# An antibody Fv against FAD assembly factor SdhE

The starting design was an antibody Fv modelled against FAD assembly factor SdhE from an unclassified Phenylobacterium. Binding was never measured; all structures and outcomes here are computed predictions.

Target: MTTQDDARLKKLKLRAWRRGFREADLILGPFADKHVPTFDPAELDWFEALLNQPDQDLYDWILERQATPSEFDGPLMSKLKAFRDEAHKGISPKGQAESGAGDQDG

Starting design: VH: QVQLVQSGAEVKKPGSSVKVSCKASGYTFTNYAMSWVRQAPGQGLEWMGRIYPIYGETNYAQKFQGRVTITADKSTSTAYMELSSLRSEDTAVYYCARGLEDDGSAIDLGYWGQGTTVTVSS VL: QSVLTQPPSASGTPGQRVTISCSGSSSFGDDFLVNWYQQLPGTAPKLLIYDNDYRARGVPDRFSGSKSGTSASLAISGLQSEDEADYYCAAWDTSSYTVVFGGGIKLTVL

A model of the two together, with the target as the first chain:
Amino acid sequence: MTTQDDARLKKLKLRAWRRGFREADLILGPFADKHVPTFDPAELDWFEALLNQPDQDLYDWILERQATPSEFDGPLMSKLKAFRDEAHKGISPKGQAESGAGDQDG
Amino acid sequence: QVQLVQSGAEVKKPGSSVKVSCKASGYTFTNYAMSWVRQAPGQGLEWMGRIYPIYGETNYAQKFQGRVTITADKSTSTAYMELSSLRSEDTAVYYCARGLEDDGSAIDLGYWGQGTTVTVSS
Amino acid sequence: QSVLTQPPSASGTPGQRVTISCSGSSSFGDDFLVNWYQQLPGTAPKLLIYDNDYRARGVPDRFSGSKSGTSASLAISGLQSEDEADYYCAAWDTSSYTVVFGGGIKLTVL
Repeated sequence: MTTQDDARLKKLKLRAWRRGFREADLILGPFADKHVPTFDPAELDWFEALLNQPDQDLYDWILERQATPSEFDGPLMSKLKAFRDEAHKGISPKGQAESGAGDQDG
Repeated sequence: QVQLVQSGAEVKKPGSSVKVSCKASGYTFTNYAMSWVRQAPGQGLEWMGRIYPIYGETNYAQKFQGRVTITADKSTSTAYMELSSLRSEDTAVYYCARGLEDDGSAIDLGYWGQGTTVTVSS
Repeated sequence: QSVLTQPPSASGTPGQRVTISCSGSSSFGDDFLVNWYQQLPGTAPKLLIYDNDYRARGVPDRFSGSKSGTSASLAISGLQSEDEADYYCAAWDTSSYTVVFGGGIKLTVL
């Protein structure tokens, strides 16, 4: 992986963790830690476009309070929704992406 | 298109409270957080806190915890910042600001109100 | 707690390139994203650069951002008199869950 590719992956993970909306951070951050290292270029483009969406819309799609727009619907969104279920149970999907029990308050 | 229009200047006595409004237009108000940032005369920018209007969830800087209350009225698309127990060092311009739609986060403040001058004088 | 440090002032001449710096305290580590704001006298701040190096819409490409470790830079090429302003860096501090601004740097165009 080139230095530019490393920089992009690192930035996407930071953007996923540091949106400033705690509930979204705790789903998107661990999801990015698990999946972004293995994304192909199209998947990276999808994730970056997703992270460009407003926090509240994104969170409502993940929680299925609103329908996911067709441009974001698909296998990766399904993985994200499945990851939401694991994150709510306090189970870290892979690599211990979260640091502690305090990450899951609700 | 996106506009944030703030209430007018205020002159307050020490120990009182001030409530500044920020009326939003040109976007779906409940989709974006609204932040408040202040700037004392000749000084730098200081982030005070923010609200997500849809559920009223707030986050405040520690310096203002206990004195600041940020609220939102979804029916009027208006955010409010109330600062209590005013002191002379609270004299500042108070700005509301919204995050960029391009990056989706609440912390990349791409749209700013015109500012509201609050003067606290004894 | 977490601090962003900027020199108080910088200067340049029209047509030159100037670089404005911003350093994060050790509590930020290497892994933080920096925004840059321009504030013209008597006006609200304007976002120039977000997430280290993305240019906000409508910002001329002579403004560019970069970050290496704990140090971030805003470069302004082809310096113009209207670039005379205060410049602030900002970052999210995950430990306090707040936005932190640098102290600002006054750029004078001579």

Binder residues carry H: or L: for the heavy or light chain, and target residues have no prefix. Numbering is sequential along each chain.

The light chain sat against a basic helix, where L:Asp31, L:Asp53 and L:Asp51 formed salt bridges with Lys10, Lys11 and Arg15, respectively. CDR-L3 lay over Arg18, Gly20 and Arg22, while CDR-H3 made backbone hydrogen bonds with Arg19, Asn52 and Asp55. CDR-H1 and CDR-H2 covered Pro54 to Gln56.

## The light chain at the basic helix

The first mutant had glutamine in place of L:Asp53, the partner of Lys11. The probable effect was a large impairment. The Fv could no longer be placed reliably, suggesting that a neutral amide could not stand in for the charge.

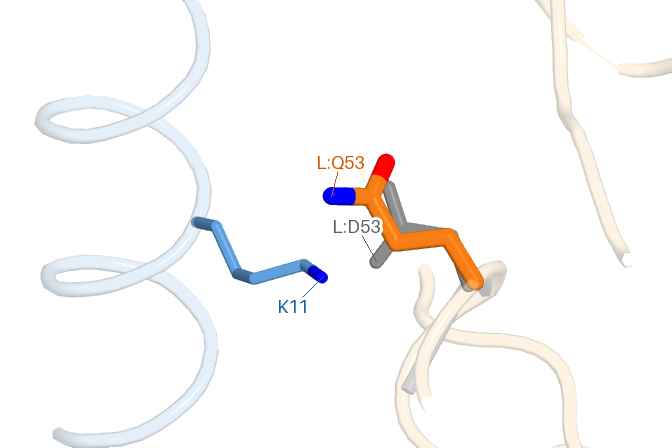
Glutamine (orange) in place of L:Asp53 (gray), overlaid on the earlier pose, with the target's Lys11 in blue. Throughout, dashed lines are the polar contacts of just the one model drawn; some don't hold up in repeat predictions, and the text doesn't count them.

Tyrosine went in place of L:Leu33, which rested against Leu14 and Arg15. Relative to the starting design, this was predicted to make a much poorer binder. No dependable binding mode emerged, perhaps because the ring was too bulky to fit against the helix.

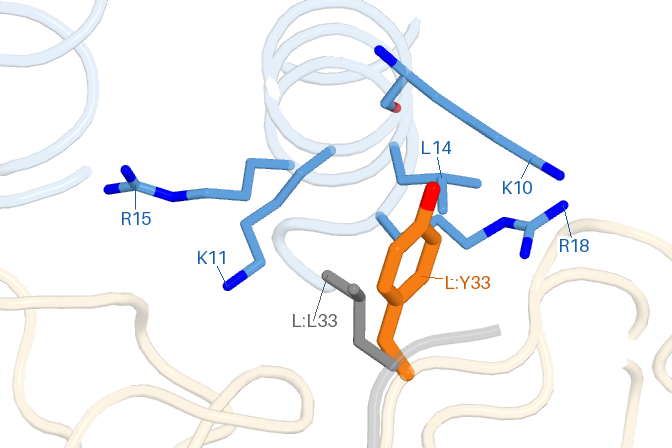
Tyrosine in place of L:Leu33, overlaid on the earlier pose near Leu14 and Arg15.

## CDR-H1 and the surrounding loops

Valine was tried in place of H:Asn31, which only grazed Pro54, Gln56 and Asp57. It was predicted to enhance affinity, and this mutant became the working design. Valine packed against Pro54 and Asp57, its compact nonpolar side chain probably suiting the proline ring.

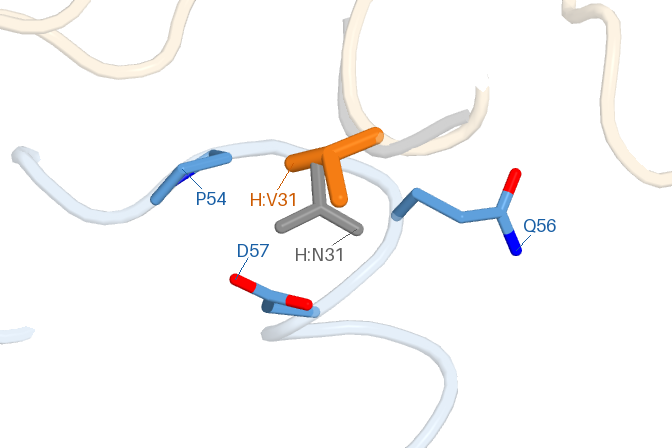
Valine in place of H:Asn31, with Pro54, Gln56 and Asp57.

The next mutant had serine in place of that H:Val31 and proline in place of L:Ala56, which had no stable target contact. Predicted affinity was higher, and both substitutions were kept. Serine still packed against Pro54 and added a hydrogen bond to Asp57, while H:Ser105 traded its hydrogen bond to the Arg19 backbone for packing. A hydroxyl plausibly suited the carboxylate, though the proline, despite making no lasting contact, may have contributed.

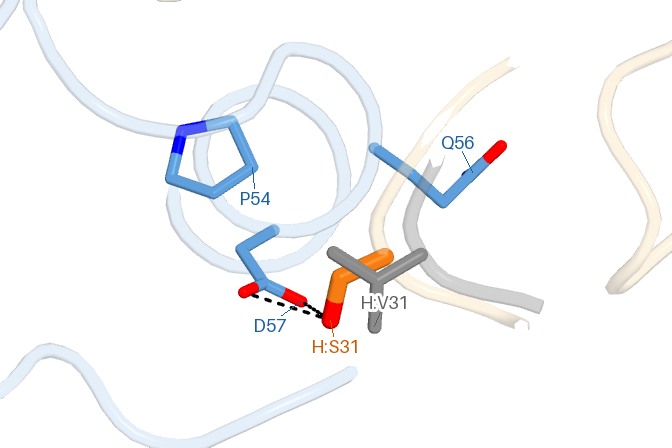
Serine in place of H:Val31, with Pro54, Gln56 and Asp57.

Isoleucine in place of L:Tyr54 was paired with phenylalanine in place of L:Tyr97. The former tyrosine lay against Lys11 and hydrogen-bonded to Glu48; the latter covered Gly20 and Arg22 and bonded to Asp25 and the backbone of Phe21 and Arg22. A large impairment was the probable result. Isoleucine only brushed Lys11, and phenylalanine kept just the Arg22 packing. The lost hydrogen bonds likely mattered, but neither substitution was tested alone.

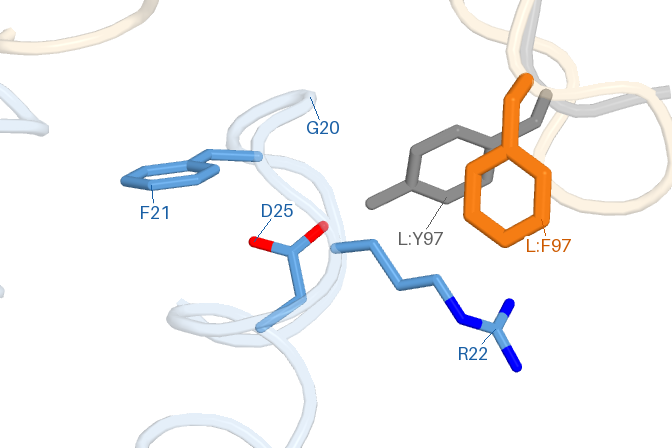
Phenylalanine in place of L:Tyr97, with Gly20, Phe21, Arg22 and Asp25.

Asparagine returned in place of H:Ser31, which contacted Pro54 and Asp57, alongside serine in place of H:Tyr55, which leaned on Gln56 and Arg65. The pair made a much poorer predicted binder than the working design. Its position on the target was uncertain. Since the starting design had accommodated asparagine, losing the tyrosine ring may have been part of the cause.

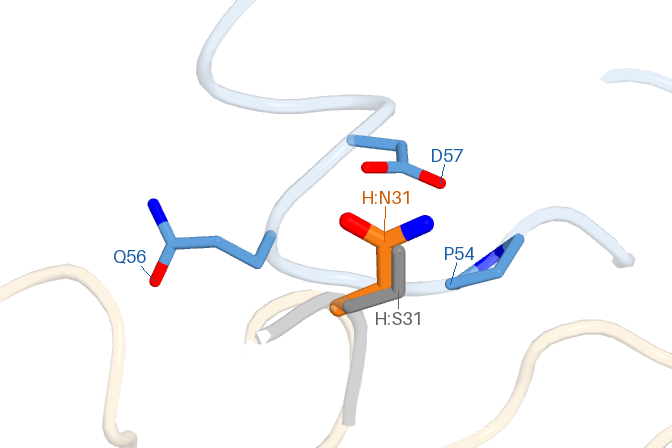
Asparagine in place of H:Ser31, overlaid on the earlier pose near Pro54, Gln56 and Asp57.

Valine went in place of L:Leu33, the neighbour of Leu14 and Arg15. This was predicted to reduce affinity sharply. The Fv shifted, valine met Leu14 and Arg18, and the salt bridges from L:Asp31 to Lys10 and L:Asp51 to Arg15 disappeared. Leucine's size may have set the spacing for those charge pairs.

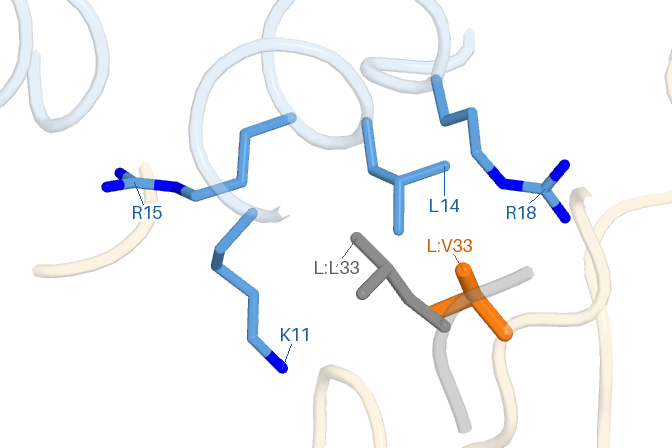
Valine in place of L:Leu33, with Lys11, Leu14, Arg15 and Arg18.

## CDR-H2 and the target's central loops

Arginine was tried in place of H:Ile54, which packed against Gln56. Computed affinity was higher, and the mutant became the working design. Arginine kept that packing, added hydrogen bonds with Gln56, and formed salt bridges with Asp57 and Asp60. H:Tyr55 also engaged Asp60, and H:Asp103 paired with Arg15. The long cationic side chain apparently complemented an acidic patch that isoleucine had left unused.

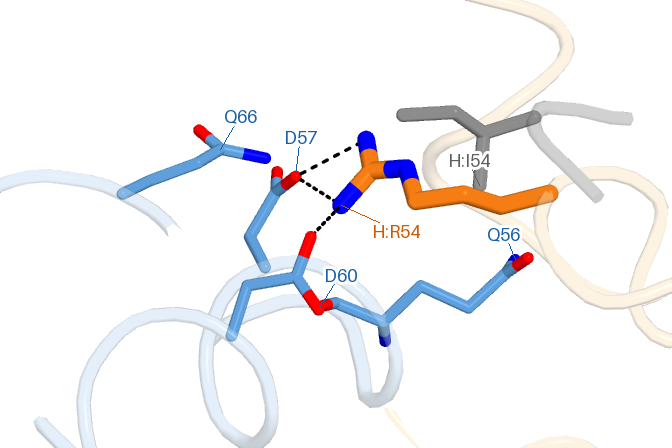
Arginine in place of H:Ile54, with Gln56, Asp57 and Asp60.

Isoleucine in place of H:Arg50, a hydrogen-bond donor to the Gly20 backbone, came with leucine in place of L:Ser95, which skimmed Ala101. The outcome was a probable impairment. Neither new residue held a contact, and H:Tyr52 and H:Gly104 lost their hydrogen bonds with Asp55. Removing the arginine seemed the likelier cause, though it was not isolated.

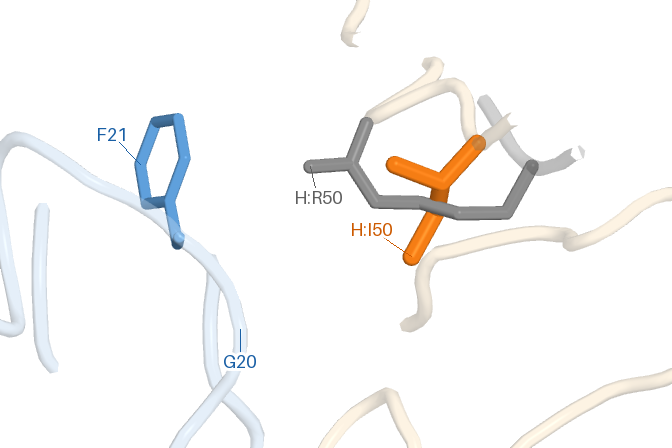
Isoleucine in place of H:Arg50, with Gly20 and Phe21.

## Around the target's Arg15

Glutamate went in place of L:Leu33, now nestled against Lys11, Leu14 and Arg15. Relative to the working design, it made a far poorer predicted binder. The complex had no trustworthy arrangement. Despite the nearby positive charges, this site seemed to need a nonpolar side chain of leucine's size, consistent with the tyrosine and valine mutants.

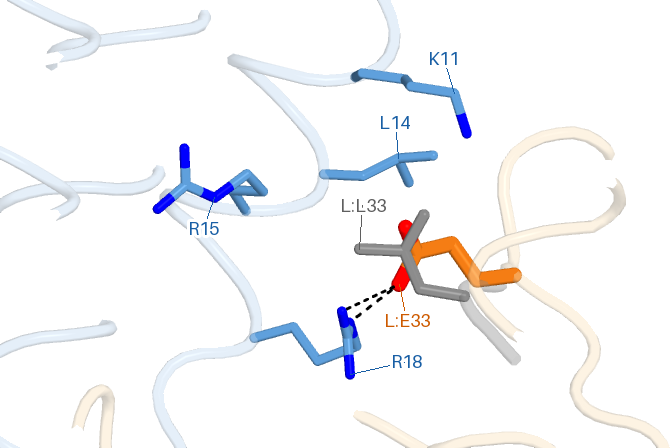
Glutamate in place of L:Leu33, with Lys11, Leu14, Arg15 and Arg18.

Phenylalanine was put in place of H:Asp103, which formed a salt bridge with Arg15. It was predicted to reduce affinity. The ring packed against Arg15, and H:Ala106 lost its backbone hydrogen bond with Arg19. The cost may have reflected a disturbed loop as well as the missing charge.

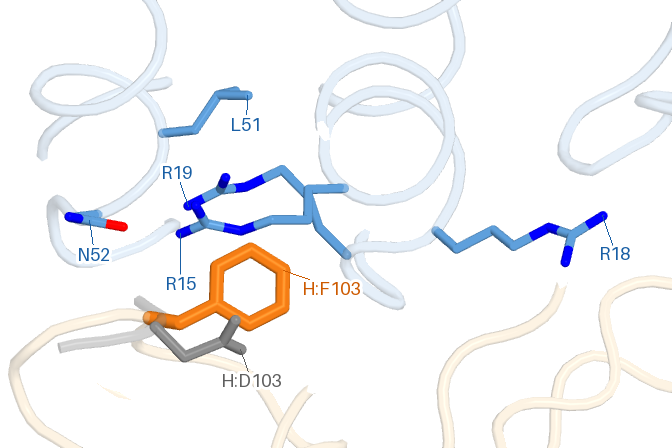
Phenylalanine in place of H:Asp103, with Arg15, Arg19 and Asn52.

Serine in place of H:Pro53, which grazed Gln56, accompanied threonine in place of H:Asp102, which grazed Arg15 and Asn52. Predicted affinity was similar, and neither was kept. Serine made no stable contact and threonine remained marginal. H:Glu57 gained packing against Phe21 while H:Asp103 lost its salt bridge, suggesting that this bridge was dispensable or its loss offset.

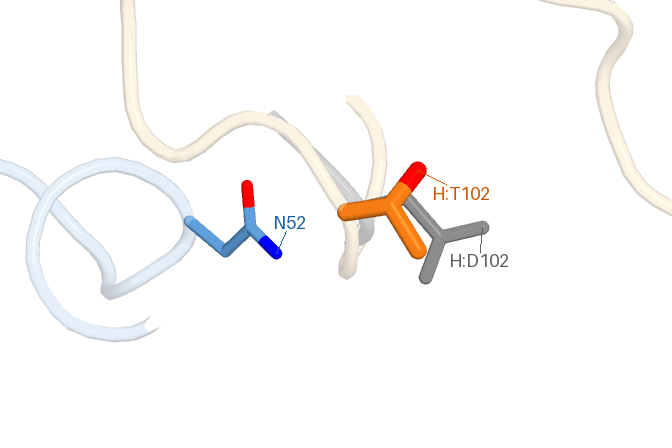
Threonine in place of H:Asp102, with Asn52.

## The heavy chain near the target's Gln56 and Phe21

Tyrosine was then tried in place of H:Pro53, at the edge of Gln56. The probable effect was a severe impairment. The Fv found no reliable placement. Since serine had been tolerated in the preceding pair, bulk was a likelier problem than losing proline.

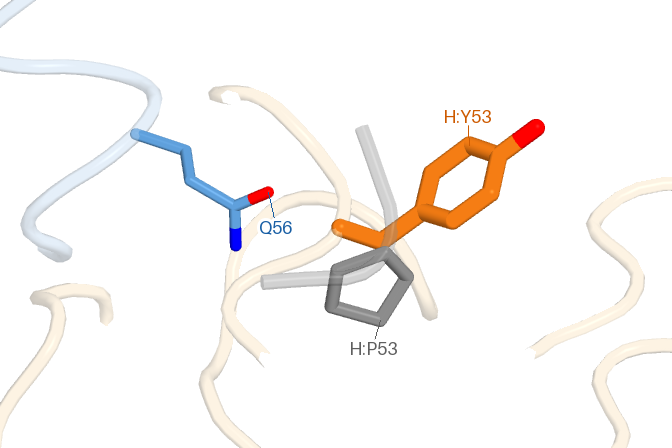
Tyrosine in place of H:Pro53, overlaid on the earlier pose near Gln56.

Leucine went in place of H:Ala33, which scarcely reached Gln56. It was expected to make a much poorer binder than the working design. Leucine only brushed Gly20, while H:Tyr52 lost its hold on Asp55 and H:Asp103 its bridge to Arg15. The larger side chain probably crowded its neighbours.

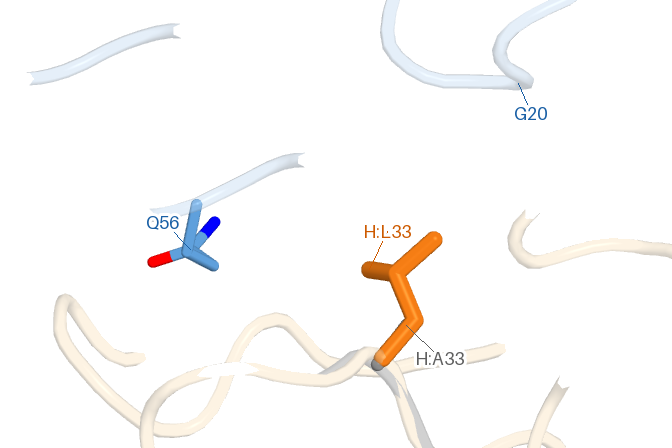
Leucine in place of H:Ala33, with Gly20 and Gln56.

Another mutant had leucine in place of H:Glu57, which sat near the like-charged Glu23. This was predicted to reduce affinity greatly. Leucine packed against Phe21, H:Gly104 regained a hydrogen bond to Arg19, and the H:Asp103 bridge was lost. These contacts did not explain so large a drop.

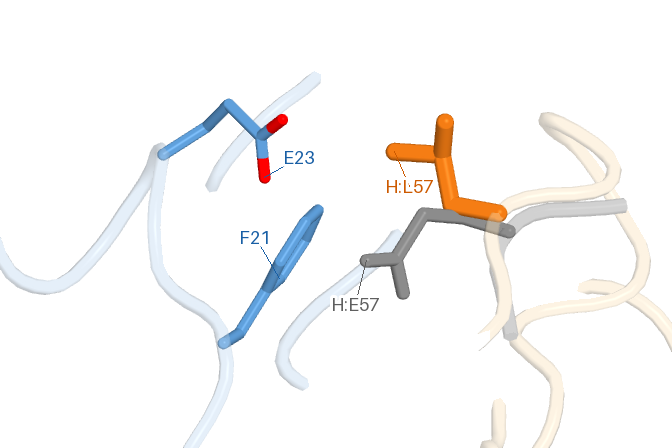
Leucine in place of H:Glu57, with Phe21 and Glu23.

## The CDR3 loops and their neighbours

Tryptophan was tried in place of H:Ile107, which lay against Arg19 and Gly20. Computed affinity was similar, so isoleucine stayed. Tryptophan hydrogen-bonded to the Arg18 backbone, H:Gly104 exchanged its bond with Asp55 for one to Arg19, and the H:Asp103 bridge disappeared. Gains and losses apparently balanced.

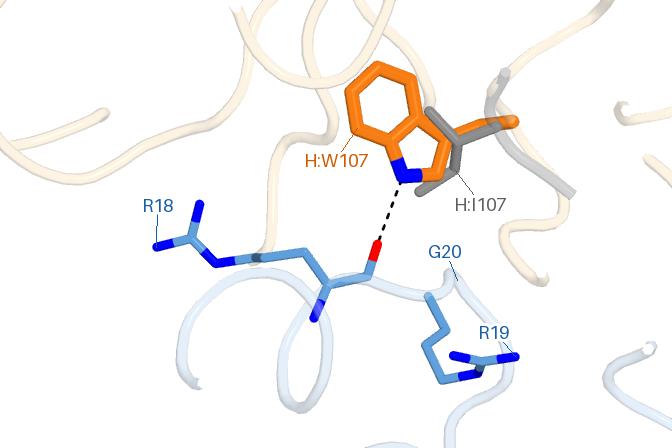
Tryptophan in place of H:Ile107, with Arg18, Arg19 and Gly20.

Phenylalanine went in place of L:Trp92, which covered Arg18 and Gly20. This was a probable wash and was not carried forward. Phenylalanine covered the same residues, suggesting that a smaller ring sufficed, although L:Tyr97 lost its bond to the Arg22 backbone.

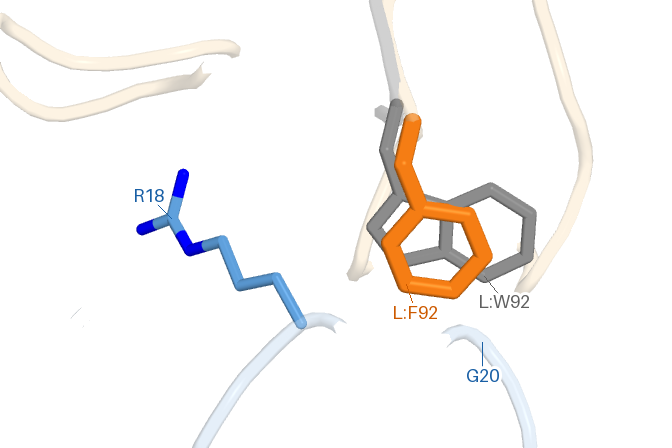
Phenylalanine in place of L:Trp92, with Arg18 and Gly20.

Serine in place of H:Tyr55 was combined with threonine in place of H:Asp103. The tyrosine touched Phe21, Gln56, Tyr59 and Asp60, and the aspartate paired with Arg15. Predicted affinity was lower than the working design's. Both new residues made only glancing contacts, and H:Ile107 came away from Arg19 and Gly20. Losing the broad aromatic contact plausibly hurt, but the two effects could not be separated.

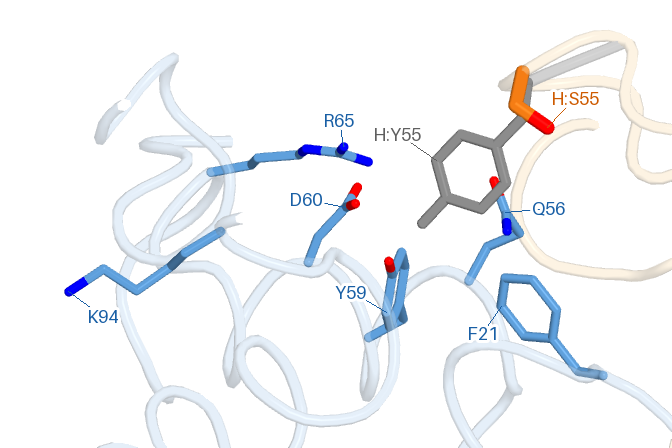
Serine in place of H:Tyr55, with Phe21, Gln56, Tyr59 and Asp60.

## The interface as a whole

The best design had serine in place of H:Asn31, arginine in place of H:Ile54 and proline in place of L:Ala56. It was predicted to bind far better than the starting design, with a confidently modelled interface.

Final design: VH: QVQLVQSGAEVKKPGSSVKVSCKASGYTFTSYAMSWVRQAPGQGLEWMGRIYPRYGETNYAQKFQGRVTITADKSTSTAYMELSSLRSEDTAVYYCARGLEDDGSAIDLGYWGQGTTVTVSS VL: QSVLTQPPSASGTPGQRVTISCSGSSSFGDDFLVNWYQQLPGTAPKLLIYDNDYRPRGVPDRFSGSKSGTSASLAISGLQSEDEADYYCAAWDTSSYTVVFGGGIKLTVL

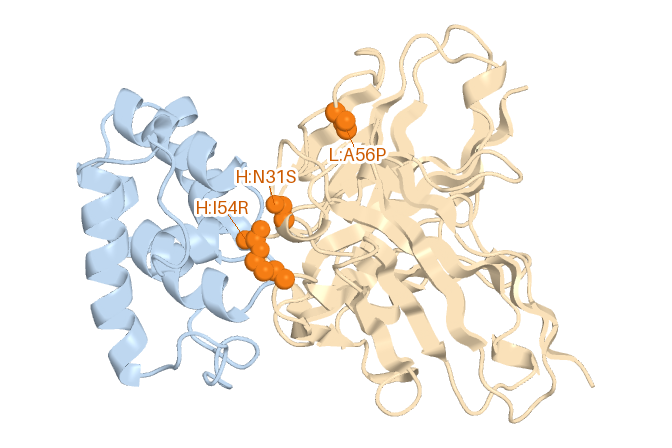
The final complex, with the target pale blue, the binder pale orange and side chains that differ from the start as orange spheres.

On the target's acidic side, the predictions favored a long cation at H:54 for Asp57 and Asp60, and a compact residue at H:31 against Pro54, possibly best with a hydroxyl for Asp57. On the basic helix, they favored aspartate at L:53 for Lys11 and leucine at L:33 against Leu14 and Arg15. Aspartate was preferred to phenylalanine at H:103, although its salt bridge did not appear essential.

Paired substitutions gave less direct support for keeping tyrosines at H:55, L:54 and L:97, which combined packing with hydrogen bonds to acidic residues, and arginine at H:50 for the Gly20 backbone. Phenylalanine at L:92 and tryptophan at H:107 were tolerated without gain.

The predictions disfavored bulky residues at H:33 and H:53, changes of size or charge at L:33, and leucine in place of H:Glu57, despite that glutamate's apparent charge mismatch with the target.